# Changing an antibody Fv against a putative bacteriophage protein

The target is a putative bacteriophage protein from the Terrabacteria group.

Target sequence: MADRPIPTIGRNVHFQTYGTPGGEFPSQTCAAIITHVYPDDEPDKGDMVDLKVIYRNGDSYKTFVNRADEPTPGCWNWPPRV

Starting Fv, numbered sequentially along each chain: VH: EVQLQQSGAELVKPGASVKLSCTASGFTISKRIMHWVKQRPEQGLEWIGRIDVEDGETKYDPKFQGKATITADTSSNTAYLQLSSLTSEDTAVYYCARGPLPSYWGQGTTLTVSS VL: DIVLTQSQKFMSTSVGDRVSVTCKASQNIGINLAWYQQKPGQSPKALIYSASRRYSGVPDRFTGSGSGTDFTLTISNVQSEDLAEYFCQQYASDVFTFGGGTKLEIK

Predicted starting complex, target first:
């Protein structure tokens, strides 16, 4: 199990878009900023946050976004290190 | 030990208002999301809304806008659901739950609206 | 509102069987789906969040699967205490909604 950073307000993360059910527009990685962190008093619950999601031509705000270890539609993840 | 203790059963007349309470013990609600959920007999669950107790922001299902008012009092560690202009359609069991998802639930309060 | 449809209102099974409860969303909700169990006369109990993640204390015979619009709660090795109504719930939108429920009867 790898150590992972604790999410905090202002951190840059990736958000994975939902895509279309038929695959016409696939899930894509967007830049996002954490705008709120929810308390987690349940030991197995993932890190849930609110995000400002940044698209090439605009932005949106999303709430109650769960973390995933791998890029997963509708979830946020830590960007891979380069 | 975490508990959500809801107020006792209510019998009220149509046209009245009622305020149901949900008191937390084992944690403080001051930085929590508190939800309210309606369940009529032999029917499913209906999400009413939530309050983010930290900043007082509320969200409601549009079906309950104008019917329900969710508030919280951090000094008493209690969330409230007020229902106005009661009709027989408001007869139900009402649950509170702690968030961000409704993961821990109170025991429910039965509200009966009858003439 | 996002509509969640549980097409089977009632299901009947036997102890030891494997049963699946389905939930279909009116639009893509990713994995932002939770499952709840309500035993007769009790408050709902949270089982699953993020489509497949179990809350602490939930037996591993309860598994959630699916993403997008089609979701399944599978109960393996059904026990008599699994007699309950099962609800899905989405949190992809600011307005949470529940499915209509599926009552599981144990023969």
């Amino acid at each position: 199990m790898a150590d992972r950073p604790i999410p905090t307000i202002g951190r840059n993360v990736h958000f994975q878009t939902y895509g279309t059910p038929g695959g016409e527009f696939p899930s894509q990685t967007c830049a996002a900023i954490i705008t709120h962190v929810y308390p987690d008093d349940e030991p197995d619950k993932g890190d849930m946050v609110d995000l400002k999601v940044i698209y090439r031509n605009g932005d949106s705000y999303k709430t109650f976004v769960n973390r995933a270890d791998e890029p997963t539609p509708g979830c946020w993840n830590w960007p891979p290190r380069v | 030990e975490v508990q959500l203790q809801q107020s006792g059963a209510e019998l009220v007349k149509p046209g009245a208002s009622v305020k149901l309470s949900c008191t937390a013990s084992g944690f403080t609600i001051s930085k929590r999301i508190m939800h309210w959920v309606k369940q009529r007999p032999e029917q499913g669950l209906e999400w009413i809304g939530r309050i983010d107790v930290e900043d007082g922001e509320t969200k409601y299902d549009p079906k309950f806008q104008g019917k329900a008012t969710i508030t919280a009092d951090t000094s008493s560690n209690t969330a409230y659901l007020q229902l106005s202009s009661l009709t027989s359609e408001d007869t139900a069991v009402y649950y509170c739950a702690r968030g961000p998802l409704p993961s821990y639930w109170g025991q429910g309060t039965t509200l009966t609206v009858s003439s | 509102d996002i509509v969640l449809t549980q097409s089977q209102k009632f299901m009947s099974t036997s102890v030891g069987d494997r049963v699946s409860v389905t939930c279909k969303a009116s639009q893509n909700i990713g994995i932002n789906l939770a499952w709840y169990q309500q035993k007769p006369g009790q408050s709902p109990k949270a089982l699953i969040y993020s489509a497949s993640r179990r809350y602490s204390g939930v037996p591993d015979r309860f598994t959630g699967s699916g993403s997008g619009t089609d979701f399944t709660l599978t109960i393996s090795n059904v026990q008599s205490e699994d007699l309950a109504e099962y609800f899905c719930q989405q949190y992809a939108s600011d307005v949470f909604t529940f499915g209509g429920g599926t009552k599981l009867e144990i023969k």

Every structure and outcome here comes from computational prediction, and no affinity has been measured.

1. Light-chain Y91F, in CDR-L3, leaves the ranking about the same. The tyrosine hydrogen-bonds to target N66, whereas phenylalanine lacks the hydroxyl and only grazes target F64. That bond appears dispensable while the ring remains. The starting design stays the parent, the design on which the next change is made.

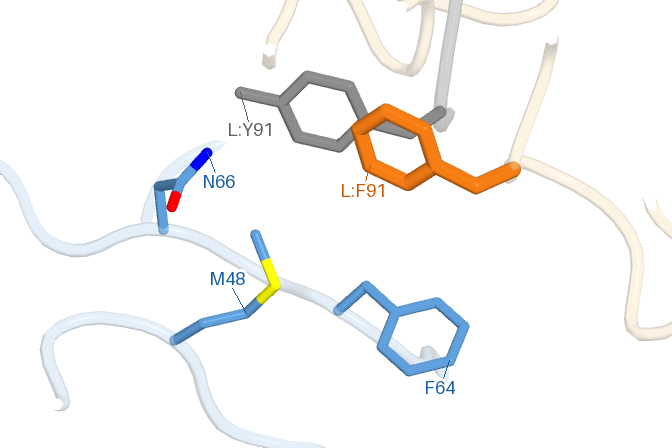
Light-chain Y91F near target M48, F64 and N66, with the old side chain gray, the new one orange and target residues blue. The close-ups each come from a single predicted structure, whose polar contacts are dashed; some don't hold up in repeat predictions, and the text doesn't count them.

2. Heavy-chain R98E in CDR-H3, with light-chain Y49P in the framework, makes binding far less likely, by the model. R98 forms a salt bridge with target D41, while Y49 hydrogen-bonds to the target's D44 backbone and rests against K45. The variant cannot be placed reliably. Charge repulsion from glutamate and backbone strain from proline are both plausible causes, and the pair is dropped.

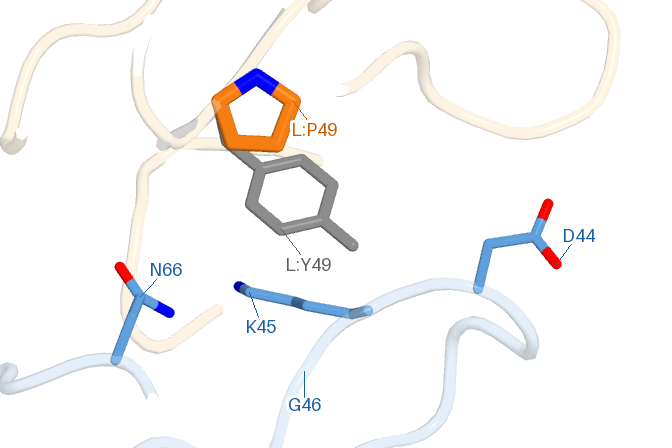
Light-chain Y49P, overlaid on the parent's pose, near target D44, K45, G46 and N66.

3. With light-chain S50T in CDR-L2, predicted affinity holds roughly steady. Serine's hydrogen bond to target N66 gives way to a faint contact from the branched threonine, and light-chain Y49 loses its bond to the target's D44 backbone. Neither bond seems essential here. The parent stands.

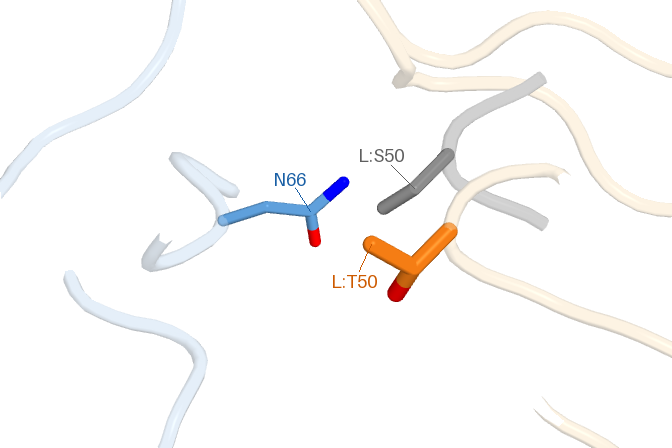
Light-chain S50T beside target N66.

4. Heavy-chain P100Y in CDR-H3 and light-chain Y55T in CDR-L2 together rank worse. In the parent, P100 nestles against target Y38, M48 and F64, and Y55 lies against target E42. The variant's placement is too uncertain to assign new contacts. A large ring may crowd the first site, or a small threonine may underfill the second. Neither is kept.

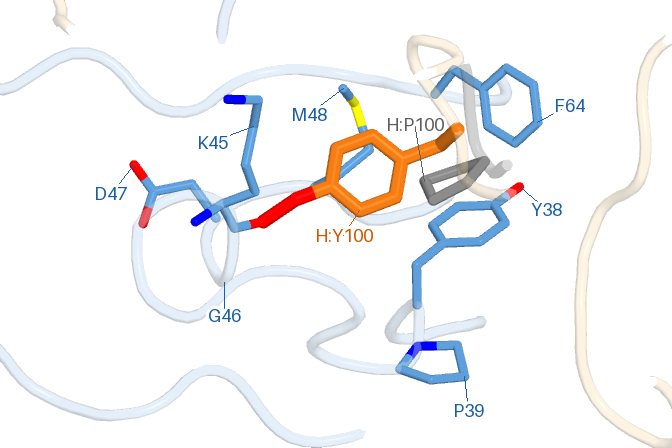
Heavy-chain P100Y among target Y38, P39, M48, F64 and their neighbors.

5. Light-chain N28M in CDR-L1 and S93D in CDR-L3 increase predicted affinity. Position 28 moves from target Y18 to P21, whose nonpolar ring suits methionine, while position 93 has no stable contact before or after. Elsewhere, light-chain Y49 gains contact with target P43 and a hydrogen bond to D44, and light-chain R53 gains a salt bridge to D44. The credit cannot be divided, and both changes enter the new parent.

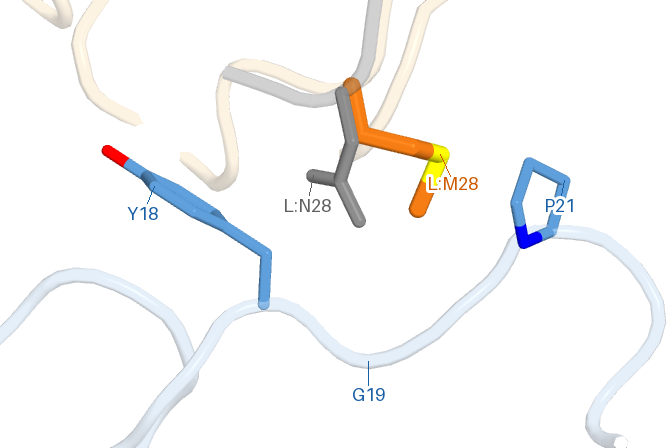
Light-chain N28M near target Y18, G19 and P21.

6. Combining heavy-chain I33V (CDR-H1) with light-chain N32V (CDR-L1), R53K (CDR-L2) and Y91S (CDR-L3) ranks far worse. V33 keeps isoleucine's contacts with target Y38 and F64. However, V32 loses the hydrogen bond to target Y18, K53 loses the D44 salt bridge and the bond to the R67 backbone, and S91 no longer engages N66. The accumulated polar losses probably matter, and the set is discarded.

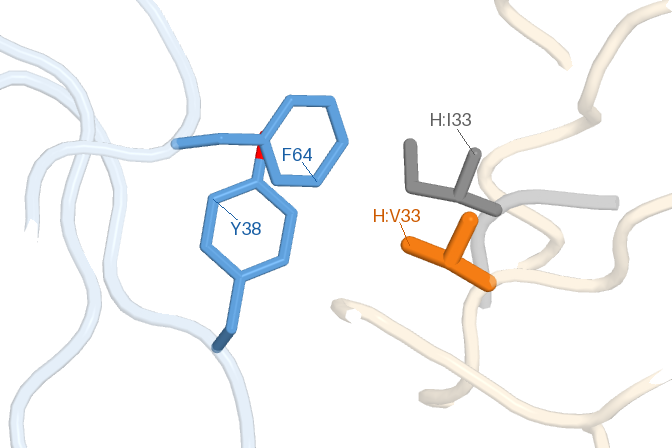
Heavy-chain I33V beside target Y38 and F64.

7. Predicted affinity decreases when heavy-chain P100R joins light-chain I29V, I31V and R53I. R100 retains target Y38 and M48 and hydrogen-bonds to the P39 backbone, but gives up E42 and F64. In CDR-L1, position 29 remains marginal to target Y18, and the shorter V31 keeps T72 but loses C75. Nonpolar I53 cannot replace arginine's links to target D44 and R67, one possible cost among several. The parent is retained.

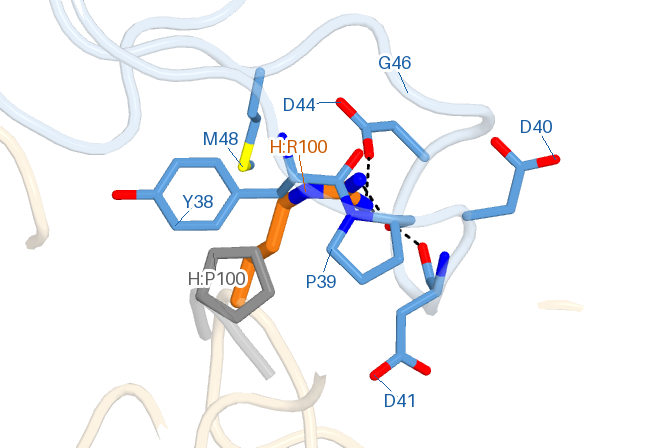
Heavy-chain P100R near target Y38, P39, D41, M48 and surrounding residues.

8. Light-chain M28A and Y49N give a design less likely to bind, by the model. Alanine hardly reaches target P21. Asparagine gives up tyrosine's packing against target P43 and D44 and its hydrogen bonds to D44, only brushing N66. Light-chain R53 also loses its links to target D44 and R67, though light-chain S56 gains a bond to D44. The smaller side chains seem to leave these patches poorly covered, and neither carries forward.

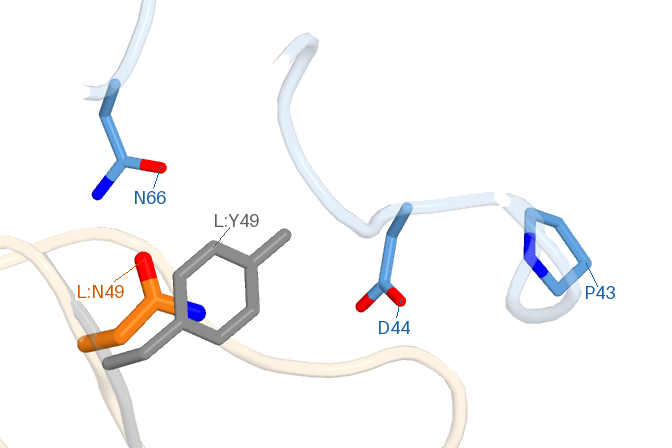
Light-chain Y49N near target P43, D44 and N66.

9. Heavy-chain R98N alone sharply decreases predicted affinity. In this parent, R98 forms a salt bridge with target E42; the short, neutral asparagine merely skims D41. Heavy-chain R32 and P100 lose their contacts with E42 too. This acidic target loop apparently needs a long, positive partner at position 98, so arginine stays.

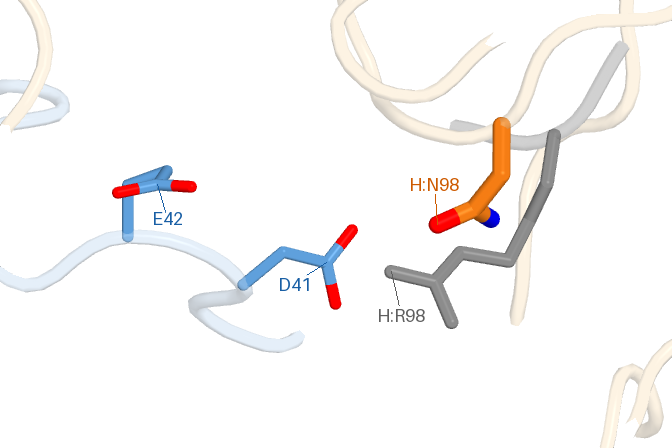
Heavy-chain R98N near target D41 and E42.

10. Heavy-chain I33Y ranks far worse. Tyrosine contacts target Y38 and F64 just as isoleucine does, so the local contacts do not explain the drop. Light-chain Y49 loses its hydrogen bonds to target D44, however, and light-chain Y91 loosens against N66. The extra bulk may disturb how the whole Fv sits. Isoleucine is kept.

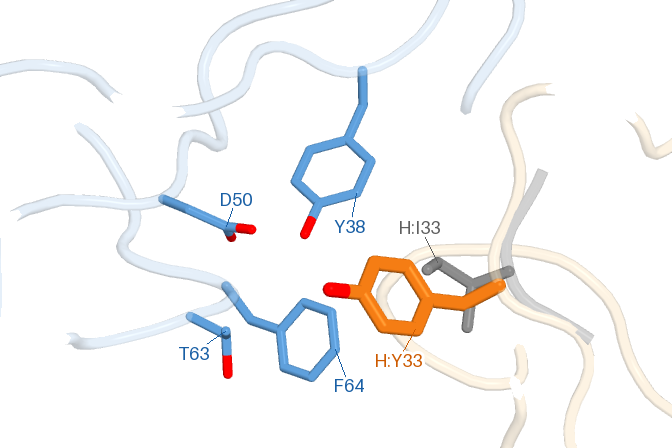
Heavy-chain I33Y among target Y38, D50, T63 and F64.

11. Heavy-chain D52L (CDR-H2) with light-chain I31L, Y49R and Y55E is far less likely to bind, by the model. Position 52 loses a marginal contact with target H36, while L31 preserves those with T72 and C75. R49 abandons target P43 and D44. E55 trades contact with target P43 for a K45 salt bridge, but sits near the like-charged E42. The pose shifts, and heavy-chain R98 switches from target E42 to D41. Removing both tyrosines from this loop may be the main cost, and the parent remains.

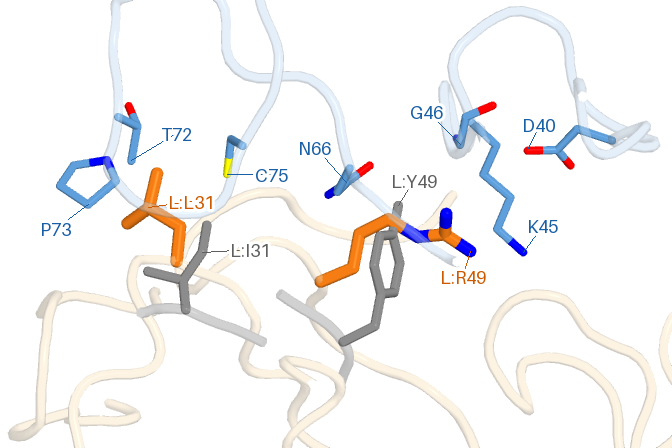
Light-chain Y49R and I31L with target D40, K45, N66, T72, C75 and nearby residues.

12. Heavy-chain P100N increases predicted affinity. Proline lies against target Y38, E42, M48 and F64. In a shifted pose, asparagine keeps Y38, hydrogen-bonds to the P39 backbone and makes a backbone-to-backbone bond with E42. Heavy-chain R32 and R98 now press against target D41. Unlike proline, asparagine has a backbone NH and a polar side chain. Its compact size may also matter, since arginine reached P39 in round 7 within a poorer design. This variant becomes the parent.

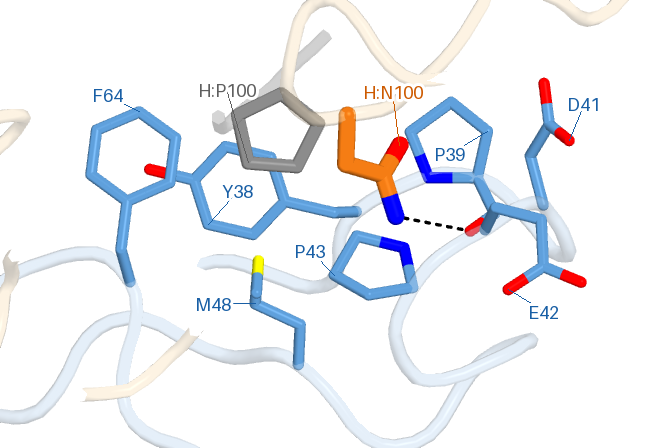
Heavy-chain P100N with target Y38, P39, D41, E42, P43, M48 and F64.

13. Light-chain A92D, in CDR-L3, ranks about level with the parent. Alanine's backbone hydrogen-bonds to target T63, whereas aspartate makes only glancing contact there. The added charge finds no partner in this model, and the change is not adopted.

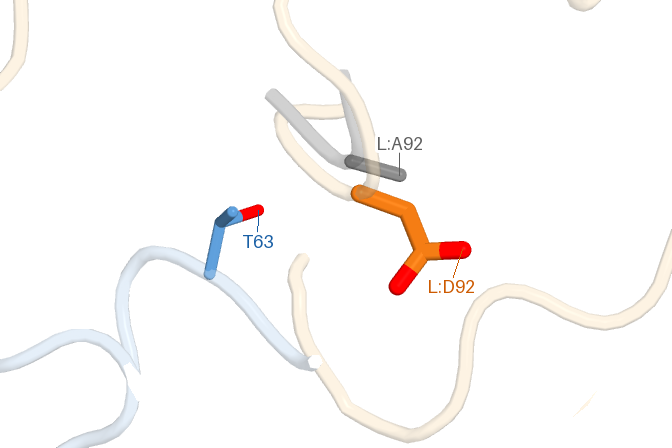
Light-chain A92D beside target T63.

14. Light-chain M28N, I31L and L33V in CDR-L1, together with A92D, rank better. M28 has no stable contact in this parent; the restored asparagine lies against target Y18 and hydrogen-bonds to the G19 backbone. L31 gives up target Y18 and G74 for faint contacts around P73, and position 33 stays off the interface. D92 exchanges the backbone bond to target T63 for a K62 salt bridge, also contacting and hydrogen-bonding to Y18. Since A92D alone made little difference, the CDR-L1 changes may give it room to reach these partners. All four carry forward.

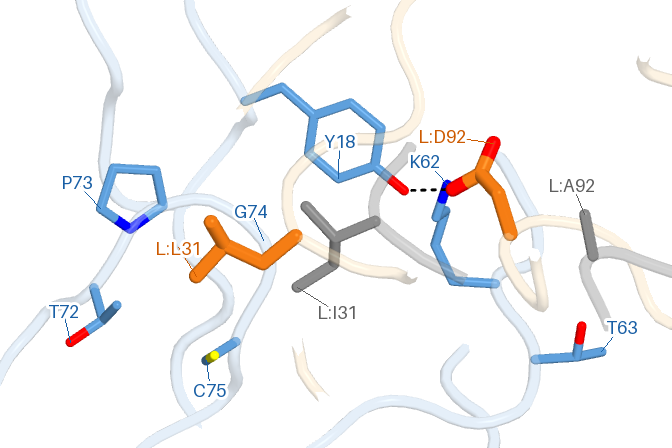
Light-chain I31L and A92D with target Y18, K62, T63 and the stretch from T72 to C75.

15. Predicted affinity falls steeply with heavy-chain R98F and S103K, both in CDR-H3, plus light-chain N32T and D92G. Uncharged F98 loses the salt bridge to target D41, although K103 replaces serine's bond to the E42 backbone with a salt bridge to E42. T32 loses its hydrogen bond to target Y18, and G92 releases both Y18 and K62. The new charge pair apparently cannot offset these losses, so the parent stays.

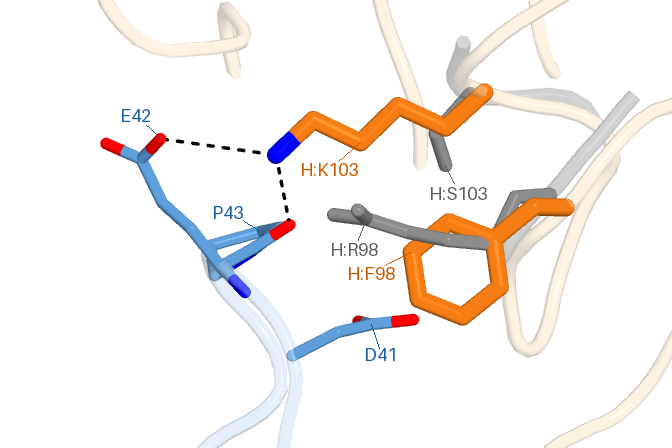
Heavy-chain S103K and R98F near target D41, E42 and P43.

16. Light-chain F96V, in CDR-L3, makes binding much less likely, by the model. Phenylalanine rests against target F64, while valine makes no lasting contact. Heavy-chain N100 picks up F64 but loses its bond to the target's P39 backbone. The aromatic pairing probably helps seat the Fv, and F96 is retained.

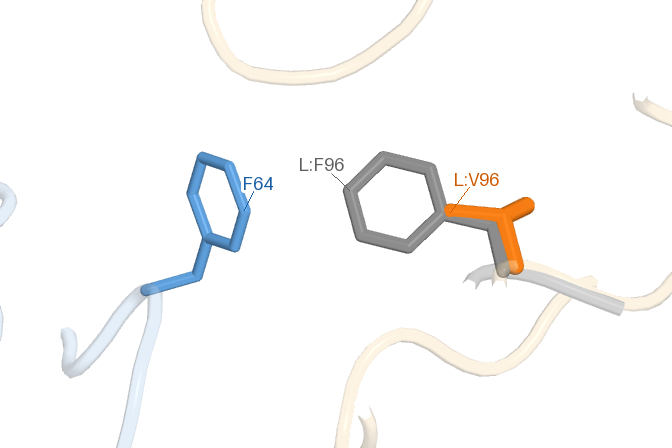
Light-chain F96V beside target F64.

The best design overall comes from round 14. It ranks far better than the start and has a confidently predicted interface. It carries heavy-chain P100N and light-chain I31L, L33V, A92D and S93D, with light-chain position 28 back at asparagine.

Final sequence: VH: EVQLQQSGAELVKPGASVKLSCTASGFTISKRIMHWVKQRPEQGLEWIGRIDVEDGETKYDPKFQGKATITADTSSNTAYLQLSSLTSEDTAVYYCARGNLPSYWGQGTTLTVSS VL: DIVLTQSQKFMSTSVGDRVSVTCKASQNIGLNVAWYQQKPGQSPKALIYSASRRYSGVPDRFTGSGSGTDFTLTISNVQSEDLAEYFCQQYDDDVFTFGGGTKLEIK

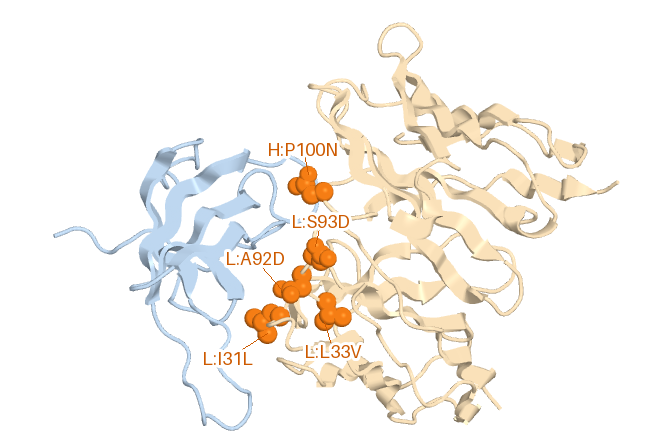
The final complex, with the target pale blue, the binder pale orange and side chains that differ from the start as orange spheres.

The predictions favor a binder that grips the target's acidic loop around D41 to D44. Heavy-chain R32 and R98 and light-chain R53 supply positive charge, compact heavy-chain N100 bonds to the loop's backbone, and light-chain Y49 and Y55 cover P43. Of these, only R98 and N100 are supported by single changes.

At target Y38 and F64, the predictions favor a medium-sized aliphatic residue at heavy-chain 33 and an aromatic one at light-chain 96. Around target Y18 and K62, they favor polar light-chain N28, N32 and D92, with the aspartate appearing useful only alongside the CDR-L1 changes. The hydrogen bonds from light-chain 50 and 91 to target N66 look individually expendable.

By the model, the clearest things to avoid are removing the charge at heavy-chain 98, putting a bulky ring at heavy-chain 33 and shrinking light-chain F96. Replacing light-chain N32, Y49, R53 or Y55, or placing a large residue at heavy-chain 100, also accompanies worse rankings, though only in combined changes.